Client: The target is a bacterial ParE-like toxin domain-containing protein.

Target sequence: MKSRGVSGFWKCYWALPNNVRDAARAAYKKFRQNPAHPSLQLERLRSDPRFWSVRVTRDYRAVAQRFEGDVWIWIWIGSHKDFDREFPV

Starting minibinder: MSKREQKIELLDKLADKAEENEELSIEELVDFVKENISPSVTLKEFVAMFDEVVEFYPERFEKLLEALKNQ

Predicted complex (target, then binder):
């Protein structure tokens, strides 16, 4: 697995509360071991199937674009409310 | 541009540089960081941010982090 965050993702990431950033790092460790881990609730976005969302906490999600060769580009992280606004169905 | 935004920008440039040329040595990547760090940001400040997120990046970035700590 290869992964990186883009600048927009990191801007969102460092705007998060400390406990959410801790949860994001923990979720990423699970993701590296098994993207299909049930707690991650990995699902393809309905609005654009190139993108996938992952649960960080009950209230926070992260979004990545998936490329061939097991490559993941993280583009966004934020609250579930902001997720519904940024990625509407 | 805030110091945080300047550090994020350098991180993005570093990742692009490493992807562009996978043959670059750790020393060459150290030189790249030092040449592209903004005047208002110290290397230690960048290293602190990089340390928080280095695991999101290719494995060789762990070695880069250690090399940067020794600067």
């Amino acid at each position: 697995m290869k992964s990186r965050g883009v600048s927009g993702f990191w801007k969102c990431y460092w705007a998060l509360p400390n406990n959410v950033r801790d949860a994001a790092r923990a979720a990423y460790k699970k993701f590296r071991q098994n993207p299909a881990h049930p707690s991650l609730q990995l699902e393809r976005l309905r609005s654009d199937p190139r993108f996938w969302s992952v649960r960080v906490t009950r209230d926070y999600r992260a979004v990545a674009q998936r490329f061939e060769g097991d490559v993941w580009i993280w583009i966004w992280i934020g609250s579930h409310k902001d997720f519904d606004r940024e990625f509407p169905v | 541009m805030s110091k945080r935004e300047q550090k994020i920008e350098l991180l993005d440039k570093l990742a692009d540089k490493a992807e562009e040329n996978e043959e670059l040595s750790i020393e060459e990547l150290v030189d790249f960081v030092k040449e592209n760090i903004s005047p208002s940001v110290t290397l230690k400040e960048f290293v602190a941010m990089f340390d928080e997120v280095v695991e999101f990046y290719p494995e060789r970035f762990e070695k880069l982090l250690e090399a940067l700590k020794n600067q």

Consultant: Every structure here is computed, and every outcome comes from comparing predictions rather than measurements.

Client: How does the binder fare with E19→A + E52→I?

Consultant: It ranks far worse than the start, which remains the working design. Originally, E19 in binder helix 1 forms a salt bridge with target R4. E52 in binder helix 3 pairs with target R21 and R25 and hydrogen-bonds to target Y13 and W14. The mutant has no reliable placement on the target. Removing both acids plausibly leaves those arginines short of partners, but the two effects cannot be separated.

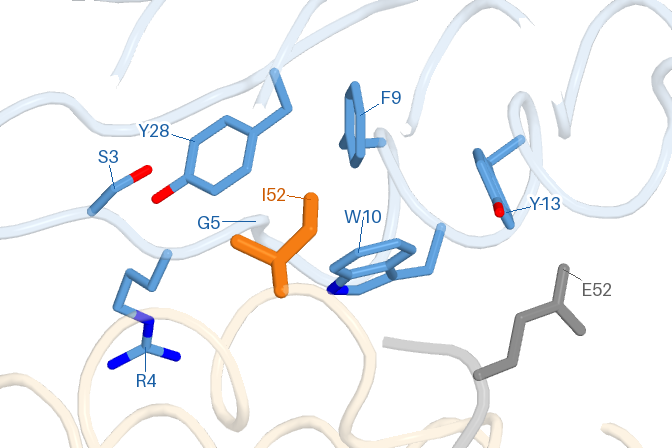
E52→I is laid onto the earlier pose, with the old side chain gray, the new one orange and target residues, including W10, Y13 and Y28, blue. Here and below, any dashes link polar atoms that lie close in one sampled model; the text counts only contacts that most of the models share.

Client: What about E55→Q, in helix 3?

Consultant: The calculation favors it, and it becomes the working design. Binder residue 55 keeps its backbone hydrogen bond to target R32, and the glutamine now rests against target R25. A neutral side chain may lie more easily along that arginine's carbon stem. Elsewhere, binder A15 gains contact with target R4, while binder E52 loses its packing on target Y13 and its hydrogen bond to target W14.

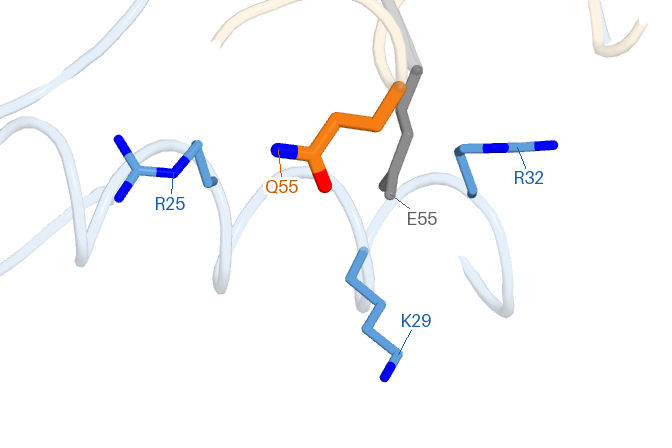
E55→Q is shown beside target R25, K29 and R32.

Client: What happens with I8→L, in helix 1?

Consultant: This mutant ranks far worse, so I8 stays. The isoleucine sits against target S7, W10 and W14, whereas with leucine the binder's position is uncertain. The two residues are equal in size and both hydrophobic, which suggests that the surface around these tryptophans is sensitive to where a side chain branches.

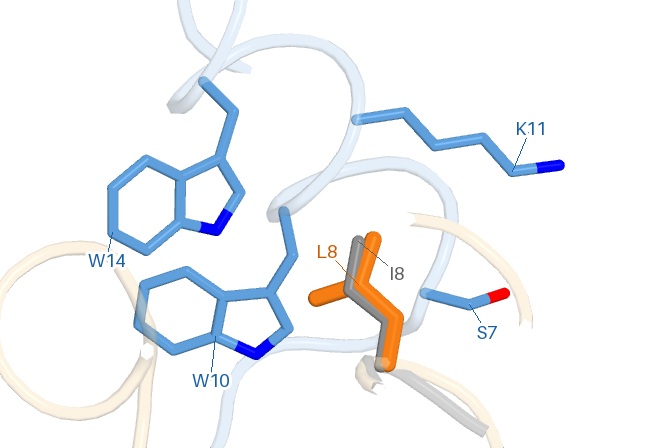
I8→L is laid onto the earlier pose among target S7, W10, K11 and W14.

Client: And E5→D + Q55→I?

Consultant: The pair ranks better, and both edits enter the working design. Binder residue 5, in helix 1, has no consistent target contact with either acid. I55 keeps the contact with target R25 and the backbone bond to target R32, and also reaches target K29. Hydrophobic packing along these basic side chains could explain the gain, though neither edit is tested alone. Binder A15, E22 and Y57 respectively give up packing on target R4, a salt bridge to target K2 and a hydrogen bond to target W10.

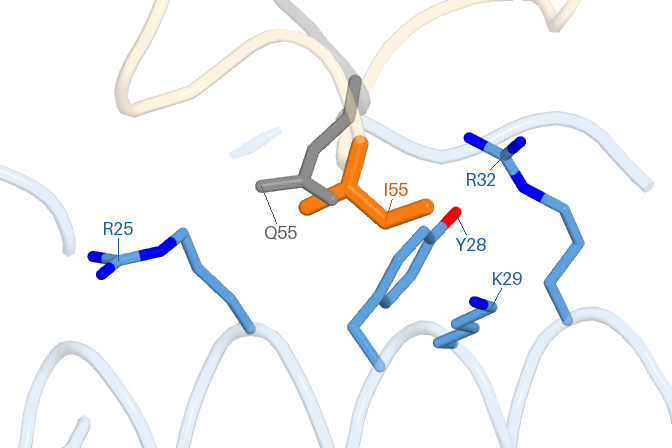
Q55→I appears with target R25, Y28, K29 and R32.

Client: How does R4→V + I8→Y do, with both edits in binder helix 1?

Consultant: It is strongly disfavored by the calculation and is dropped. Binder R4 leans on target W14, while valine finds no lasting partner. Y8 keeps the contact with target W10 and adds packing and a hydrogen bond to W14. However, binder M49 and V53 come off W14, and binder E52 stops packing on target R25. The tyrosine may crowd helix 3 away, although the valine could also contribute.

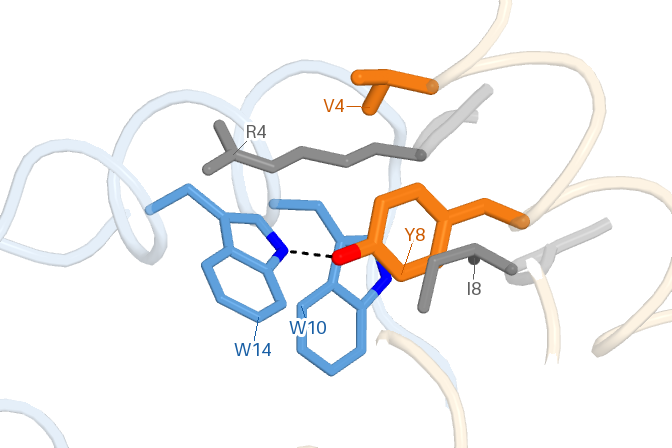
R4→V + I8→Y is shown with target W10 and W14.

Client: What does E19→Y do?

Consultant: It ranks worse, and the working design keeps E19. The glutamate forms salt bridges with target K2 and R4. Tyrosine trades them for packing on K2 and a hydrogen bond to the backbone of target S3. Binder E22 picks up a salt bridge to K2, but binder V53 loses target W14 and binder I55 loses its bond to target R32. This basic patch seems to suit an acid better than a ring.

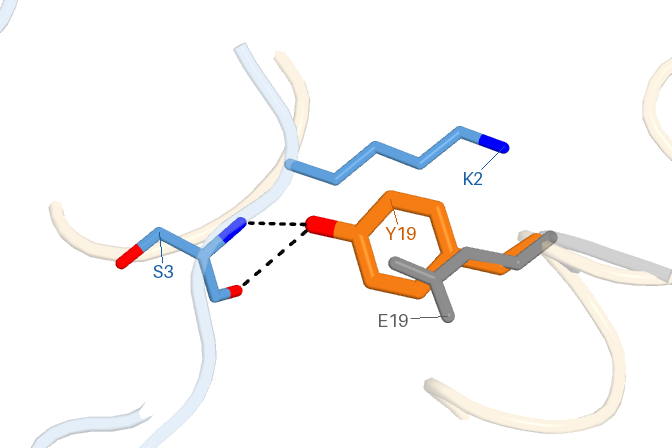
E19→Y is shown near target K2 and S3, with the old binder laid onto the new pose.

Client: Where does I55→N rank?

Consultant: Far worse, so I55 is retained. Isoleucine lies against target R25 and K29, while the asparagine mutant yields no dependable complex. Asparagine is short, polar and a poor helix former, so it may both cover those side chains less well and unsettle helix 3. Polarity alone is an unlikely cause, since glutamine is tolerated here.

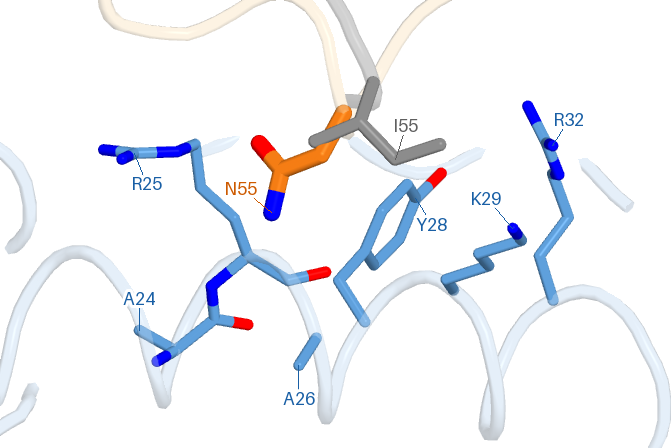
I55→N is drawn with target residues including R25, Y28, K29 and R32.

Client: What is the outcome for I8→Y + E19→W?

Consultant: The calculation strongly disfavors it, and neither edit is kept. Binder residue 8 switches its contact from target W10 to W14. W19 rests on target K2 and V71 in place of the salt bridges to K2 and R4, and binder E22 pairs with K2. Extra bulk at 8 and lost charge at 19 may both matter, in unknown shares.

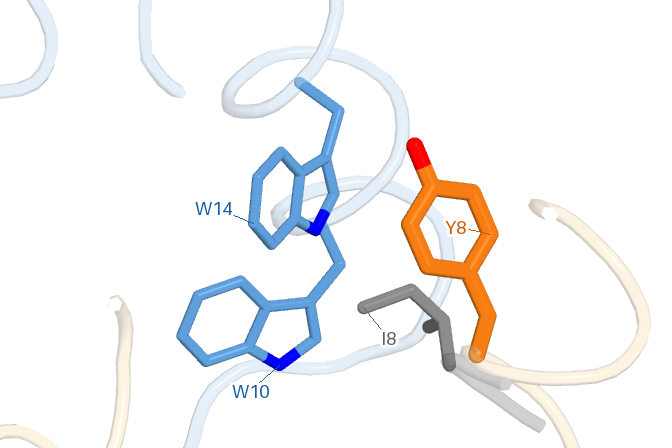
I8→Y is shown by target W10 and W14, with the old binder laid onto the new pose.

Client: And R4→K + Y57→R on the binder?

Consultant: That mutant ranks far worse and is set aside. In the working design, binder R4 contacts target W14, and Y57, in the loop after helix 3, only grazes target W10 and R32. The mutant's placement is too uncertain to read. An arginine at 57 might be repelled by the basic target surface, but these light contacts do not explain so large a drop or show which edit causes it.

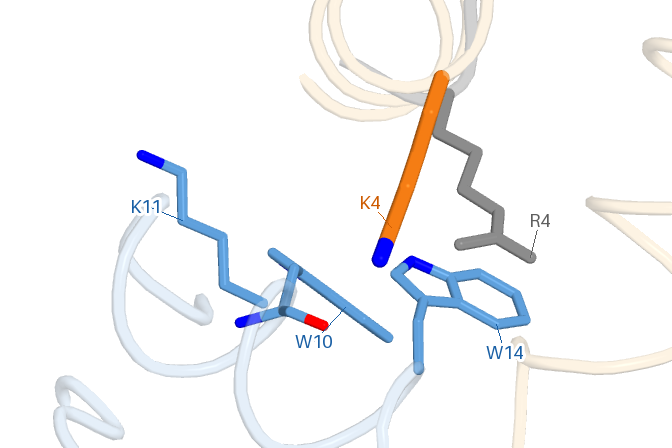
Binder R4→K is laid onto the earlier pose near target W10, K11 and W14.

Client: How about F56→I, in helix 3?

Consultant: It is heavily disfavored, so F56 stays. The phenyl ring nestles among target W10, Y13, R25 and Y28, and with isoleucine no convincing binding arrangement emerges. A smaller, branched side chain probably cannot fill this largely aromatic pocket the way a broad, flat ring does.

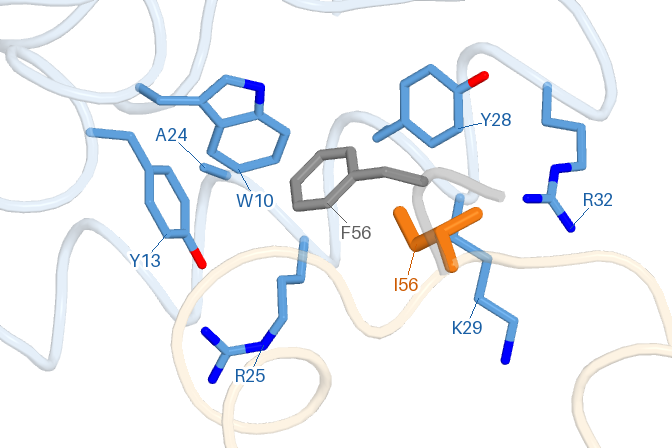
F56→I is laid onto the earlier pose among target residues including W10, Y13, R25 and Y28.

Client: What comes of E52→L?

Consultant: The mutant ranks far worse, leaving the working design unchanged. Binder E52 packs against target Y13, W14 and R25, hydrogen-bonds to Y13 and forms salt bridges with target R21 and R25. With leucine, the binder cannot be placed with confidence. Leucine offers carbon for packing but none of the polar bonds, which points to the carboxylate as the important part.

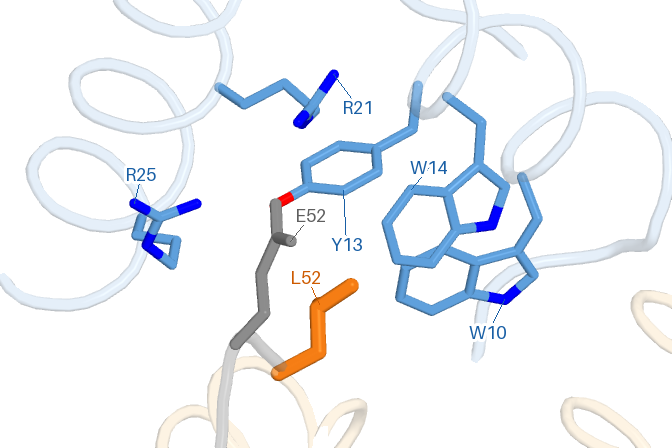
E52→L is laid onto the earlier pose beside target W10, Y13, W14, R21 and R25.

Client: What about R4→Q on the binder?

Consultant: This edit is favored by the calculation and joins the working design. Glutamine lies against target W14 just as arginine does, and binder A15 regains its contact with target R4. Shedding a positive charge near a basic target may help, but the contact at the edited position is unchanged and does not itself explain the gain.

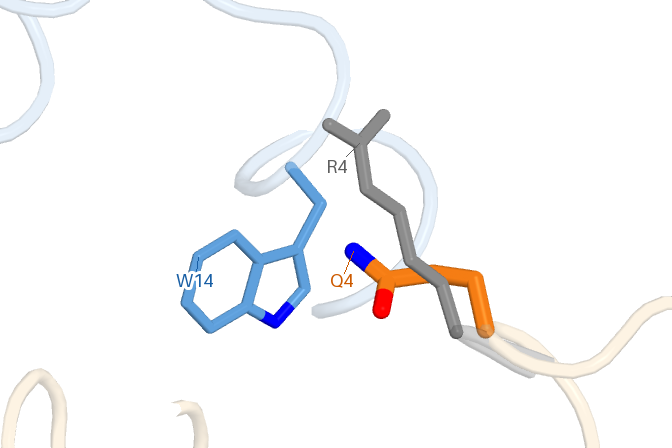
Binder R4→Q is shown against target W14, with the old binder laid onto the new pose.

Client: How does D5→G compare?

Consultant: It ranks worse, so D5 remains. The aspartate only brushes target K11, and glycine makes no persistent contact. That small difference says little about the cause. Glycine's flexibility may weaken helix 1, or an acid near K11 may supply some loose electrostatic attraction.

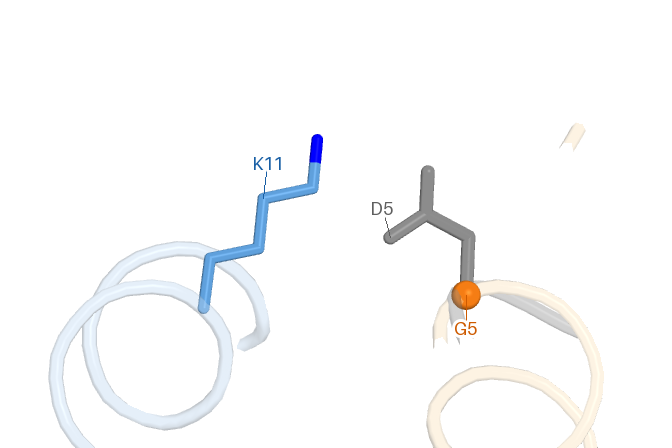
D5→G is shown near target K11.

Client: And E52→K?

Consultant: The calculation disfavors it by a wide margin, and it is not carried forward. Lysine still touches target W14 but loses the hydrogen bond to target Y13 and the salt bridges to target R21 and R25. Binder I8 also leaves W14, and binder A15 leaves target R4. New salt bridges, from binder E19 to target K2 and binder E62 to target R32, do not compensate. A positive charge facing the arginines is a likely liability.

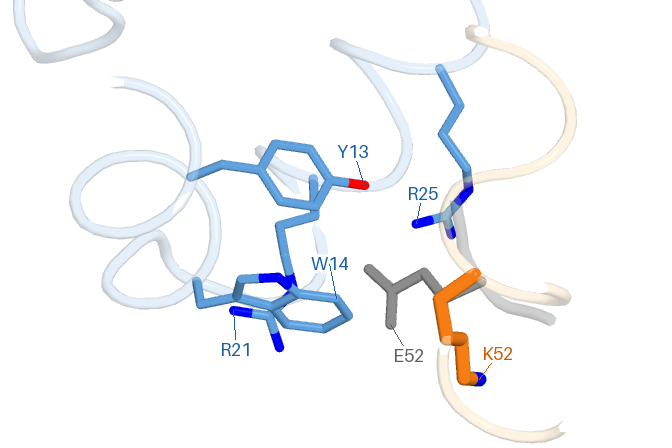
E52→K appears with target Y13, W14, R21 and R25.

Client: What does E52→M give?

Consultant: It ranks far worse, and E52 stays. Methionine packs widely, against target W10, Y13, A24, R25 and Y28, but makes none of the glutamate's polar bonds. Binder I55 gains contact with Y28, while binder F56 loses R25. Broader hydrophobic contact apparently cannot replace charge pairing at this position.

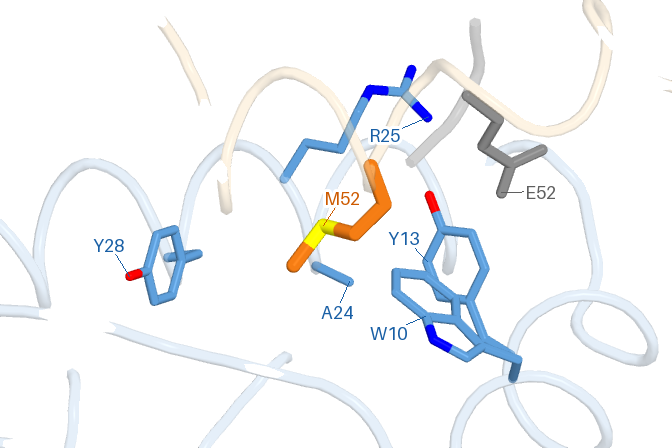
E52→M is shown among target W10, Y13, A24, R25 and Y28, with the old binder laid onto the new pose.

Client: How does I8→W + F56→V fare?

Consultant: It is strongly disfavored, and both edits are discarded. Binder I8 normally meets target W10, K11 and W14, and binder F56 occupies the aromatic pocket. No trustworthy arrangement is predicted for the mutant. Tryptophan may overfill one site while valine underfills the other, and either could be enough.

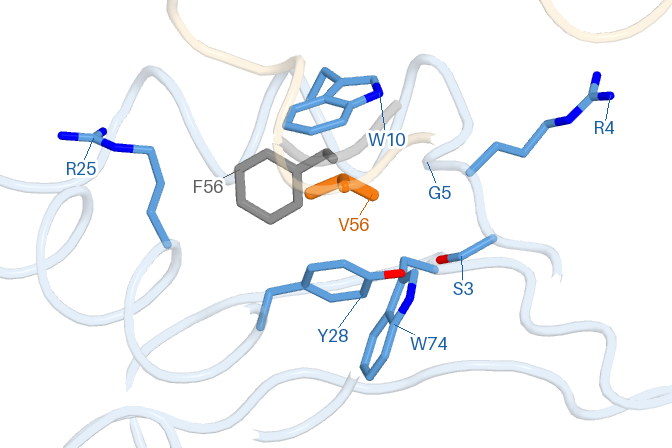
F56→V is drawn with target residues including W10, R25, Y28 and W74.

Client: What happens with I55→Y?

Consultant: This one ranks far worse, so the isoleucine is kept. Tyrosine holds on to target K29 but loses target R25 and the backbone bond to target R32. Binder I8 slips off target W14, and binder V53 off target Y13 and W14. Meanwhile, binder F56 reaches target S3 and F9, and binder E22 pairs with target K2. These changes suggest that the large ring shifts the binder out of its seat.

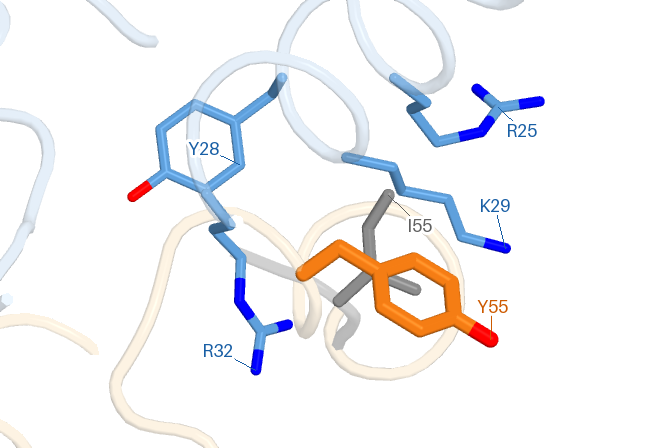
I55→Y is shown beside target R25, Y28, K29 and R32.

Client: And E52→D?

Consultant: It ranks worse and is not adopted. Aspartate keeps the packing on target Y13 and W14 and the salt bridge to target R25, but loses the bridge to target R21 and the hydrogen bond to Y13. Binder I8 loses W14, and target R4 loses its contact with binder A15 and a backbone hydrogen bond from binder D12. The drop is milder than with leucine, lysine or methionine, suggesting that the charge matters most and glutamate's extra reach adds to it.

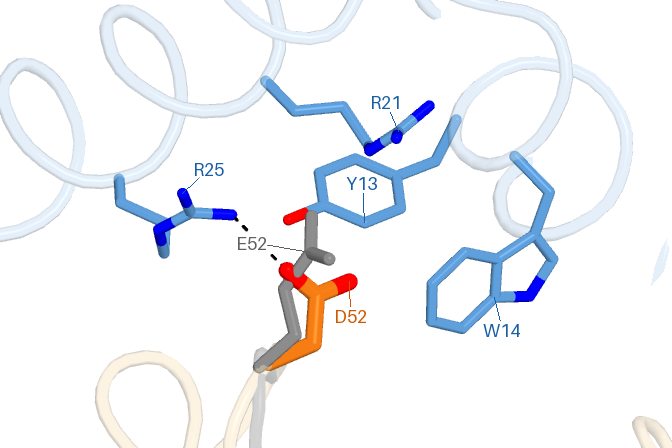
E52→D appears with target Y13, W14, R21 and R25.

Client: Which design ranks best overall?

Consultant: The working design carrying R4→Q + E5→D + E55→I. It ranks far better than the start, and its interface is predicted with confidence.

Its sequence is: MSKQDQKIELLDKLADKAEENEELSIEELVDFVKENISPSVTLKEFVAMFDEVVIFYPERFEKLLEALKNQ

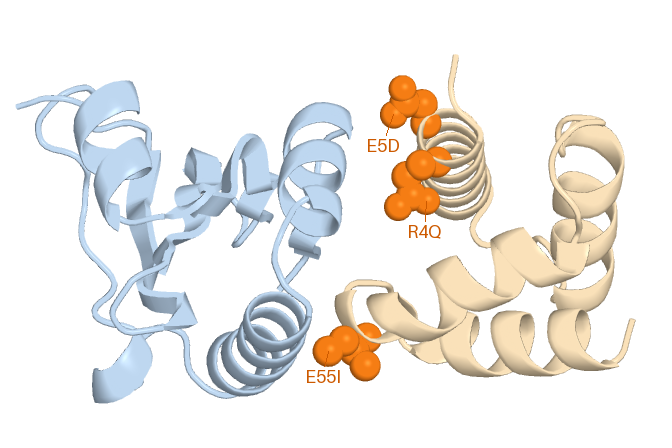
The whole final complex is shown with the target pale blue, the binder pale orange and the side chains that differ from the start as orange spheres.

Client: What does this target want from a binder?

Consultant: The predictions favor close-fitting hydrophobic side chains over target W10, Y13, W14 and Y28, with acids facing the surrounding arginines. On the binder, that means isoleucine at 8 and phenylalanine at 56, supported by M49, V53 and Y57. Position 52 calls for glutamate, which reaches target Y13, R21 and R25 together. Binder D12, D16 and E19 pair with target R4, though only E19 is varied here.

At the edges, the predictions favor isoleucine at binder position 55, against target R25 and K29, and glutamine over arginine at 4. They argue against removing, reversing or shortening the acid at 52, replacing the ring at 56 with a smaller branched residue, and placing asparagine or tyrosine at 55, tyrosine at 19 or glycine at 5. At 8, even leucine is disfavored, as is every combination that puts an aromatic ring there.